The starting design is an antibody Fv modelled against the bacterial mono-oxygenase YdhR. Its heavy chain sits mainly over target loops, while its light chain lies against neighbouring helices.

Target: MSSLKKVFVYTELQFSVPFEDVPWKKINEGIKKQEGFVRKTWLSGLNSGTVGGLYEFNSLESAQKFAWDYFPNEPRAFGVSFQTKLFDGEIVEAASRDMNSPHYD

Starting design: VH: EVQLVQSGAEVKKPGASVKVSCKASGYTITDYWMHWVRQAPGQGLEWIGYIYPALGIATYRRKFQGRVTMTADTSTSTVYMELSSLRSEDTAVYYCARTKGFTQSLGYWGQGTLVTVSS VL: DVQVTQSPSSLSASVGDRVTITCRSSQSIKFFFLFDLLSWYLHKPGKAPQLLIYEADTRASGVPDRFSGSGSGTDFTLTISSLQPEDFATYYCQQFENQTLTFGQGTKVEIK

A model of the two together, with the target as the first chain:
């Protein structure tokens, strides 16, 4: 799997701060500098008190570095719970294209 | 408009406890952290701790661990700080302060509560 | 624990002067590898502190543009480009890291 060219990372933090008070412009700038980053869709929990994202990376190694080394340090600094999950983006390509996923353009 | 209104001044003897209230309006108290900060006469600002009502968690500066308790009552939109085993050096103005967002800058402050500890 | 040291402890200045206050943290902290959780406050006796600058360089709403913040990593500066009579106060920097909020010891700006 080290040769994967598409890996998704799902993240979620237990922050209930309204999204208008999240500094997403500055956060986006830092995320865009991560090695292997392609794109992100922000996620805001409707009733979960969470904020998160679905990230696309162009290699397993860059996705793992983000999910294991970069992302967890921030929620740990605030003492809030979080999760990260990694997904194979190649094996699901045909199914995702049929659903008009923007990640396969 | 966000407003934080604190309870009135207190005079206490050494060994007693004090409970300071901070009533919030203009926002939902589970959306933000509430910090407590004090200033003793002639001294700088000293952080005491915070409560994050959304998760029911509080964190205290080490020197206050074991003497301070922070609680929140969402039905009255009020946060409390209780400091026990009072000493004369606990004489200070106590402030509640809400974060501006999640980056822990203190954008909104209560008017302060003077707590005087004297024999 | 993160230590936060301000310099100078006090200074005397005249209206119209450019004033510079520095804040040094014992550790470099970047939230999301992006911005420093460093804030500046103005505090006058009998009043609550007032947030001036957050995220090292962002001016809070309603704060005059003569106040500016700069720096990153461990070294931060608050600049008042042209000191006004209402600016004589004590200024504090504040850092947040690892669930702990830390104030600098303060800088008293006095009229010369």
């Amino acid at each position: 799997m080290s040769s994967l060219k598409k890996v998704f990372v799902y993240t979620e933090l237990q922050f209930s701060v309204p999204f208008e008070d999240v500094p997403w412009k500055k956060i986006n700038e830092g995320i865009k500098k991560q090695e292997g980053f392609v794109r992100k869709t922000w996620l805001s929990g409707l009733n979960s008190g969470t904020v998160g994202g679905l990230y696309e990376f162009n290699s397993l190694e860059s996705a793992q570095k983000f999910a294991w080394d970069y992302f967890p340090n921030e929620p740990r600094a605030f003492g809030v719970s979080f999760q990260t999950k990694l997904f194979d983006g190649e094996i699901v390509e045909a199914a995702s294209r049929d659903m008009n996923s923007p990640h396969y353009d | 408009e966000v407003q934080l209104v604190q309870s009135g001044a207190e005079v206490k003897k050494p060994g007693a406890s004090v409970k300071v209230s901070c009533k919030a309006s203009g926002y939902t108290i589970t959306d933000y952290w509430m910090h407590w900060v004090r200033q003793a006469p002639g001294q700088g600002l000293e952080w005491i701790g915070y409560i994050y009502p959304a998760l029911g968690i509080a964190t205290y500066r080490r020197k206050f661990q074991g003497r301070v308790t922070m609680t929140a009552d969402t039905s009255t939109s009020t946060v409390y700080m209780e400091l026990s085993s009072l000493r004369s050096e606990d004489t200070a103005v106590y402030y509640c302060a809400r974060t501006k967002g999640f980056t822990q800058s203190l954008g909104y402050w209560g008017q302060g509560t003077l707590v005087t500890v004297s024999s | 624990d993160v230590q936060v040291t301000q310099s100078p402890s006090s200074l005397s200045a005249s209206v119209g002067d450019r004033v510079t206050i520095t804040c040094r943290s014992s550790q470099s902290i970047k939230f999301f590898f992006l911005f420093d959780l460093l804030s500046w406050y103005l505090h006058k006796p009998g009043k609550a502190p007032q947030l001036l600058i957050y995220e090292a360089d962002t001016r809070a709403s309603g704060v005059p543009d003569r106040f500016s913040g700069s720096g990153s990593g461990t070294d931060f500066t608050l600049t008042i480009s042209s000191l006004q009579p209402e600016d004589f106060a004590t200024y504090y920097c504040q850092q947040f890291e690892n669930q702990t909020l830390t104030f600098g010891q303060g800088t008293k700006v006095e009229i010369k």

All structures and effects on binding here are computed, not measured. Numbering is sequential along each chain. Binder residues are marked heavy or light, and the rest belong to the target.

Heavy Phe102, in CDR-H3, rests in a hydrophobic patch that includes target Phe15, Pro23 and Phe78. Light Glu55 and light Asp57 form salt bridges with target Lys26. Each mutant is made from the best design so far, the incumbent, and compared with it.

What is the net effect of heavy Q104W/light Q99M? A predicted loss in binding. Both glutamines lie against target Phe78, and light Gln99, in CDR-L3, shares a backbone hydrogen bond with Ala77. The mutant cannot be placed reliably, so neither mutation can be singled out.

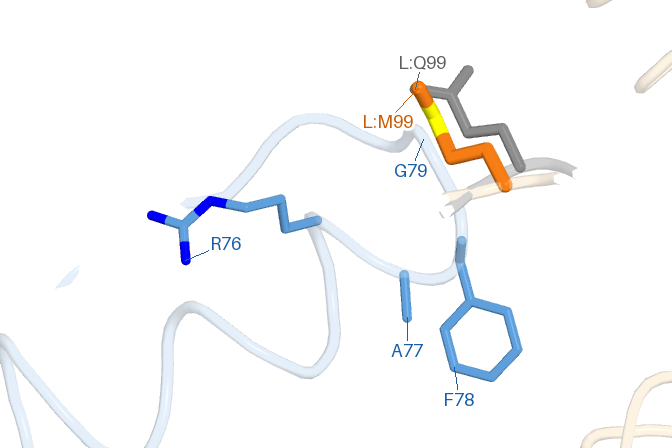
Light Q99M beside target Ala77 and Phe78, with the old side chain gray, the new one orange and target residues blue. Dashes in these pictures mark polar contacts in a single prediction; some don't hold up in repeat predictions, and the text doesn't count them.

Is binding impaired by heavy D31R/F102M? No, it is predicted to be preserved. Heavy Arg31, in CDR-H1, keeps the Pro18 contact and adds a hydrogen bond to the Ser16 backbone. Heavy Met102 trades Val17 and Phe78 for Val22, suggesting that a flexible hydrophobe also suits the patch. The incumbent stays.

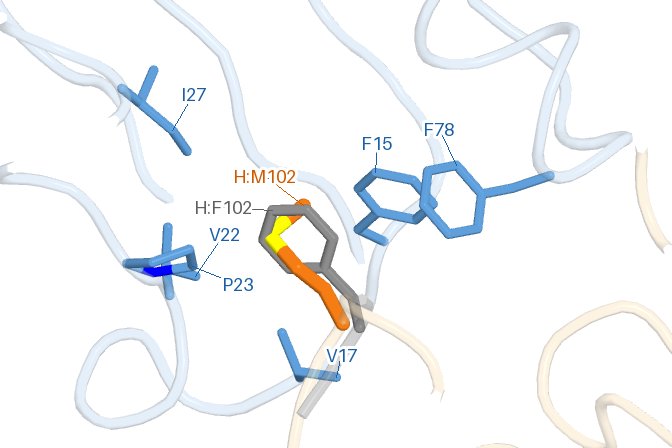
Heavy F102M among target Phe15, Val22, Pro23 and Phe78.

Does light F33P/L34S make the binder stick better? No, predicted binding stays roughly where it was, and neither mutation is kept. The original CDR-L1 residues lean on Tyr70 and on the helix around Gly30, which their smaller replacements only graze. Light Phe31 gains contact with Ala77, perhaps compensating.

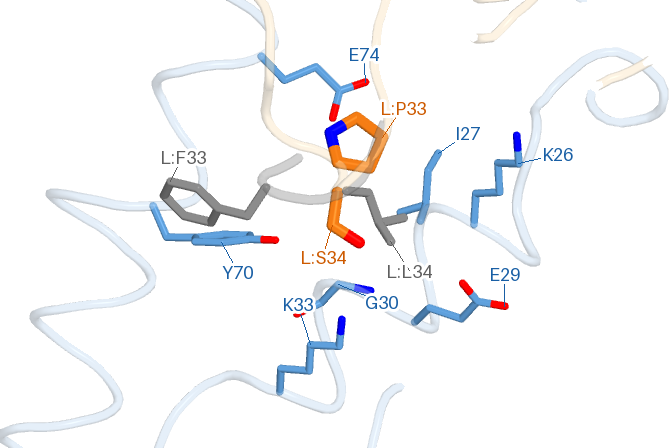
Light F33P/L34S near target Lys26, Gly30 and Tyr70.

Should we expect light N98W/Q99Y to leave binding intact, or change it? Change it for the worse, the prediction says. Light Asn98 only brushes Arg76 and Ala77, whereas light Gln99 fits against Phe78 and Gly79. Large rings may crowd this edge, though the mutant's structure is too uncertain to tell.

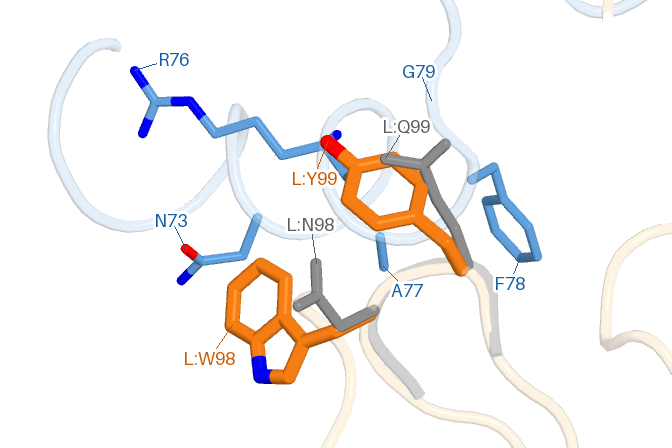
Light N98W/Q99Y beside target Arg76 through Gly79.

Would ordering heavy Y52I/light N98Y give a better binder? No, a worse one is predicted. Heavy Tyr52, in CDR-H2, hydrogen-bonds to Ser16 and touches Val80. Isoleucine lacks its hydroxyl, and light Tyr98 adds bulk at the rim. Without a dependable pose, the cause remains open.

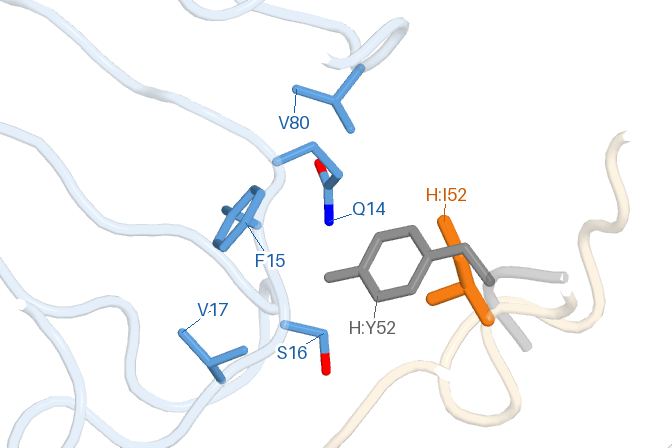
Heavy Y52I near target Ser16 and Val80.

What is the net effect of altering the incumbent with heavy D31V/light Q99Y? A large loss in predicted binding. The replaced residues meet Pro18 and the stretch from Ala77 to Gly79, respectively, and the new contacts are unresolved. Every mutant replacing light Gln99 has lost ground, which suggests it matters, although it never changes alone.

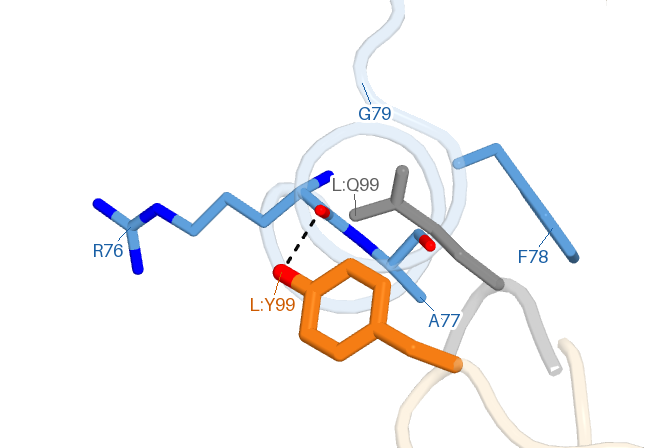
Light Q99Y beside target Ala77, Phe78 and Gly79.

Is binding impaired by light L34E/E55Y? No, modelled binding holds. Light Glu34 gains a salt bridge to Lys33 but sits near the like-charged Glu29. Light Tyr55, in CDR-L2, gives up the Lys26 salt bridge and meets Pro23. These exchanges may cancel, and the incumbent stays.

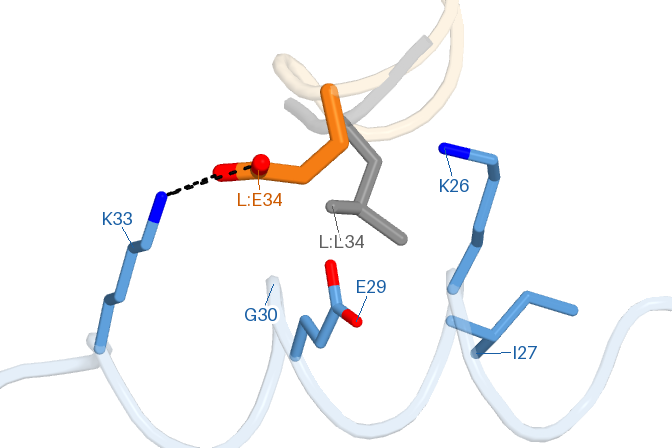
Light L34E near target Glu29, Gly30 and Lys33.

Does heavy G101H/light T58Q tighten the binder's grip? No, it weakens predicted binding. Heavy Gly101 skims Val17 and Asp21, and light Thr58 hydrogen-bonds to Lys26. Histidine might crowd CDR-H3 or restrict its backbone, but no trustworthy structure is available to check this.

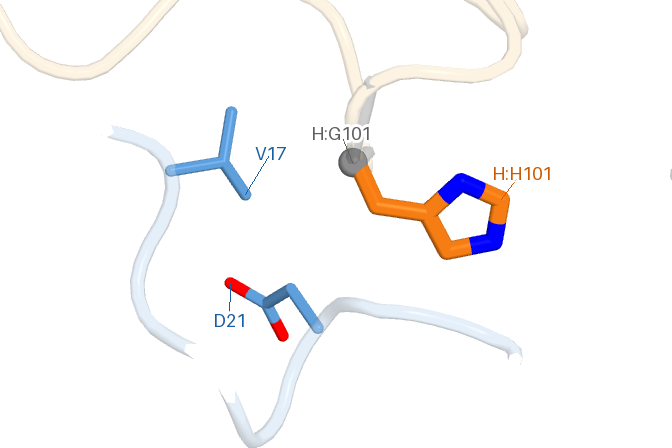
Heavy G101H beside target Val17 and Asp21.

Should light F32W/F33M leave binding intact, or change it? It is expected to leave it intact. Light Trp32 keeps Glu74 and reaches Asn73 in place of Ile27 and Tyr70, while light Met33 loses steady contact with the target. This part of CDR-L1 appears tolerant, and the incumbent is unchanged.

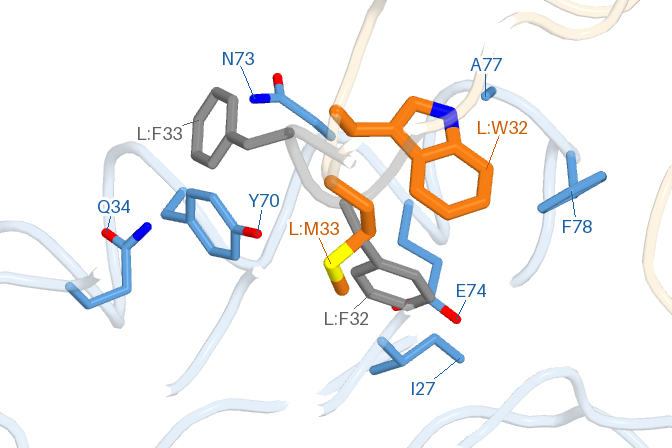
Light F32W/F33M near target Tyr70, Asn73 and Glu74.

Would ordering heavy Y52D/light N98D give a better binder? No, a predicted equivalent, which is not carried forward. Heavy Asp52 loses the tyrosine's contacts with Ser16 and Val80, but heavy Trp33 now reaches Val80. Light Asp98 stays peripheral. The tyrosine's hydrogen bonds thus seem dispensable, so their loss alone is unlikely to explain the heavy Y52I/light N98Y result.

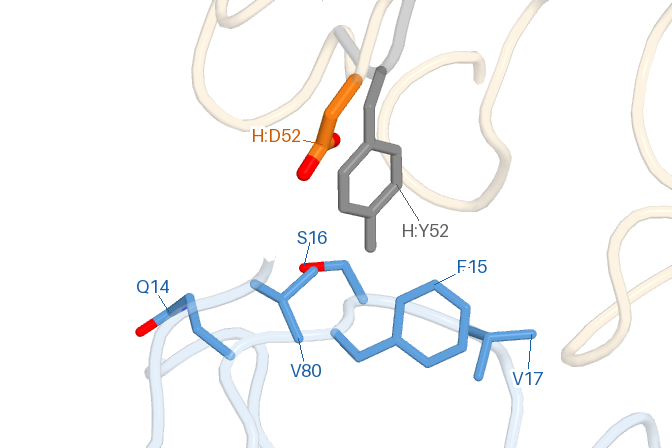
Heavy Y52D near target Gln14, Ser16 and Val80.

What is the net effect of heavy A54H/F102M? A predicted gain in binding, and this mutant becomes the incumbent. Heavy Ala54, in CDR-H2, hardly reaches Ser16. Histidine rests against Ser16 and Gly49 and hydrogen-bonds to Gln14 and the Gly49 backbone. Heavy Met102 keeps Phe15 and Pro23 and adds Val22, but sheds the other ring contacts. Since methionine appeared earlier in a neutral mutant, the polar histidine ring is the likelier contributor, though it is not tested alone.

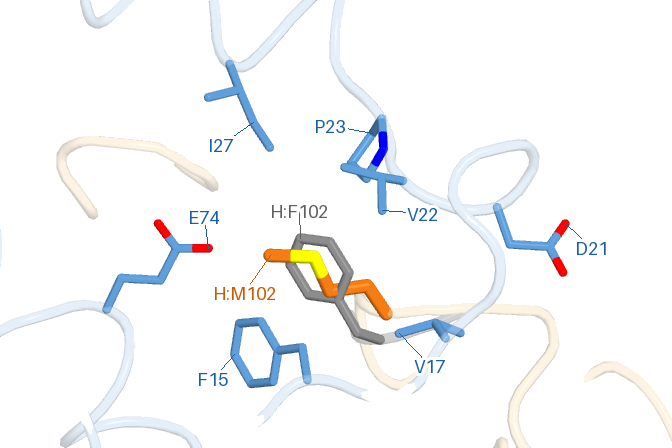
Heavy F102M among target Phe15, Val22 and Pro23.

Is binding impaired by heavy Y32V/M102V? Yes, severely, in the prediction. Heavy Tyr32 covers Val17 and Pro18 and hydrogen-bonds to Asp21, while heavy Met102 extends into the hydrophobic patch. Short, branched valines may fail to reach these partners, but the mutant's placement is uncertain and either mutation could be responsible.

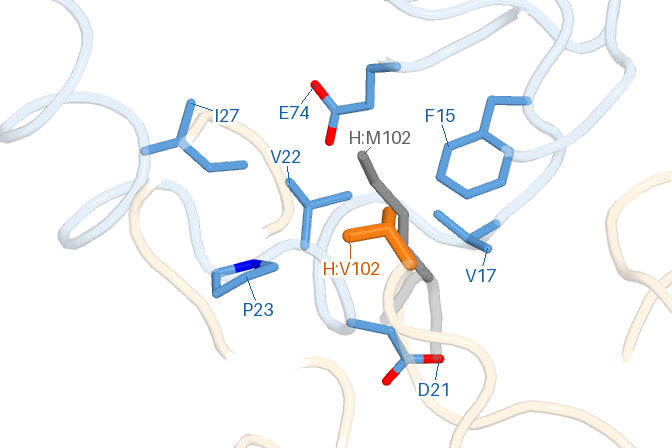
Heavy M102V near target Phe15, Val22 and Pro23.

Does heavy I57K/light N98I make the binder stick better? Yes, it improves computed binding, and both mutations join the incumbent. Heavy Ile57 only grazes Gly79, whereas lysine hydrogen-bonds to its backbone. Light Ile98 remains marginal, like the asparagine before it. The long donor side chain plausibly helps, although the mutations are not separated and heavy His54 loses its bond to Gln14.

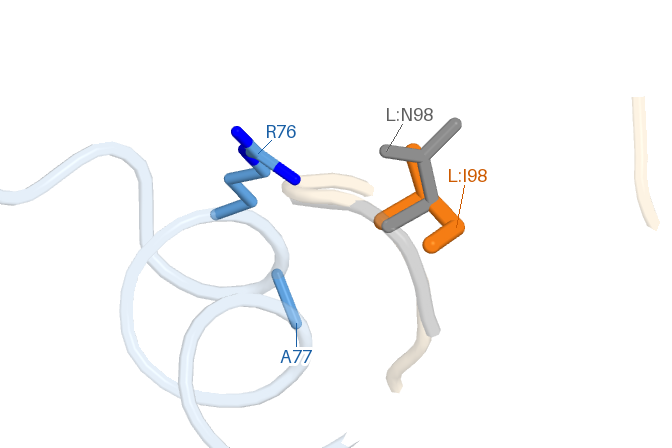
Light N98I beside target Arg76 and Ala77.

Should we expect light L34S/F35V to leave binding intact, or change it? Change it for the better, as modelled, so both are carried forward. Light Ser34 exchanges leucine's contacts with Glu29, Gly30 and Lys33 for a hydrogen bond to the Lys26 backbone. Light Val35 keeps the Lys26 contact, and heavy His54 regains its Gln14 bond. Smaller residues may let CDR-L1 settle against the helix, but the same serine brought no gain alongside light F33P, so the credit belongs to the pair.

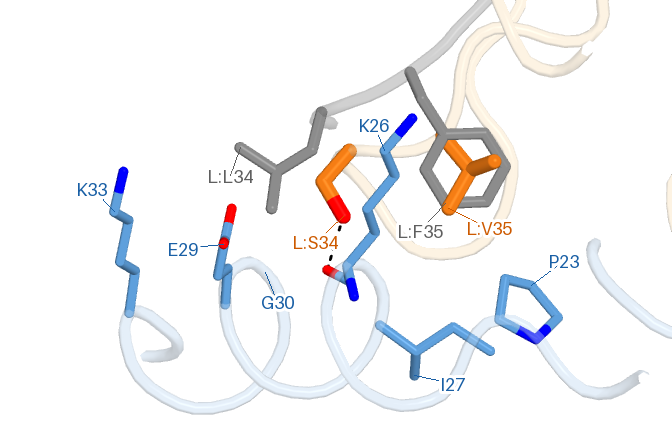
Light L34S/F35V near target Lys26, Glu29 and Gly30.

Would ordering heavy Q104Y/light V35W give a better binder? No, a far worse one is predicted. Heavy Tyr104 keeps the Phe78 contact and adds a hydrogen bond to its backbone, while light Trp35 reaches Pro23 as well as Lys26. Elsewhere, heavy His54 loses Gln14 and heavy Met102 loses Val17. The added bulk may shift the binder, though the contacts do not fully explain so large a drop.

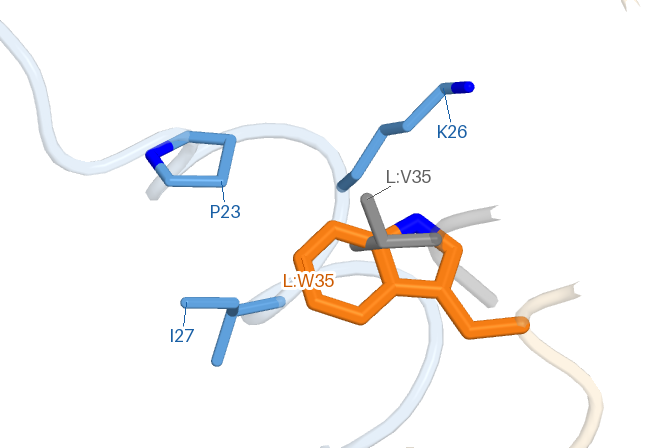
Light V35W near target Pro23, Lys26 and Ile27.

The best design overall carries heavy A54H/I57K/F102M and light L34S/F35V/N98I. It is predicted to bind far better than the start, and its interface is modelled with confidence.

Final design: VH: EVQLVQSGAEVKKPGASVKVSCKASGYTITDYWMHWVRQAPGQGLEWIGYIYPHLGKATYRRKFQGRVTMTADTSTSTVYMELSSLRSEDTAVYYCARTKGMTQSLGYWGQGTLVTVSS VL: DVQVTQSPSSLSASVGDRVTITCRSSQSIKFFFSVDLLSWYLHKPGKAPQLLIYEADTRASGVPDRFSGSGSGTDFTLTISSLQPEDFATYYCQQFEIQTLTFGQGTKVEIK

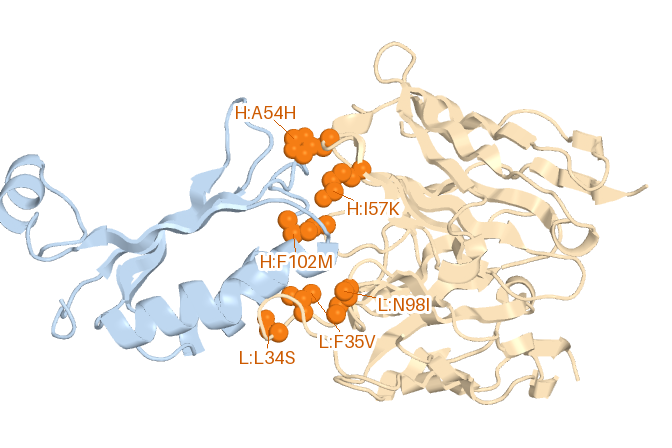
The final complex, with the target pale blue, the binder pale orange and side chains that differ from the start as orange spheres.

The predictions favor a sizeable hydrophobe, methionine or phenylalanine, at heavy 102 against target Phe15 and Pro23, with heavy Tyr32 and heavy Trp33 retained nearby. Around this core they favor polar side chains that reach exposed backbone: heavy His54 to Gly49, heavy Lys57 to Gly79 and light Ser34 to Lys26, next to a compact light Val35. The favored design also keeps acidic light Glu55 and light Asp57 at Lys26, and glutamines at heavy 104 and light 99 against Phe78.

Light positions 32 to 34 tolerate variety. The predictions argue against large aromatics at heavy 104, light 98 and light 99, and against paired valines at heavy 32 and 102. Light Trp35 and the combination heavy G101H/light T58Q are also suspect. Because every mutant changes two residues, each preference at a single position remains an inference.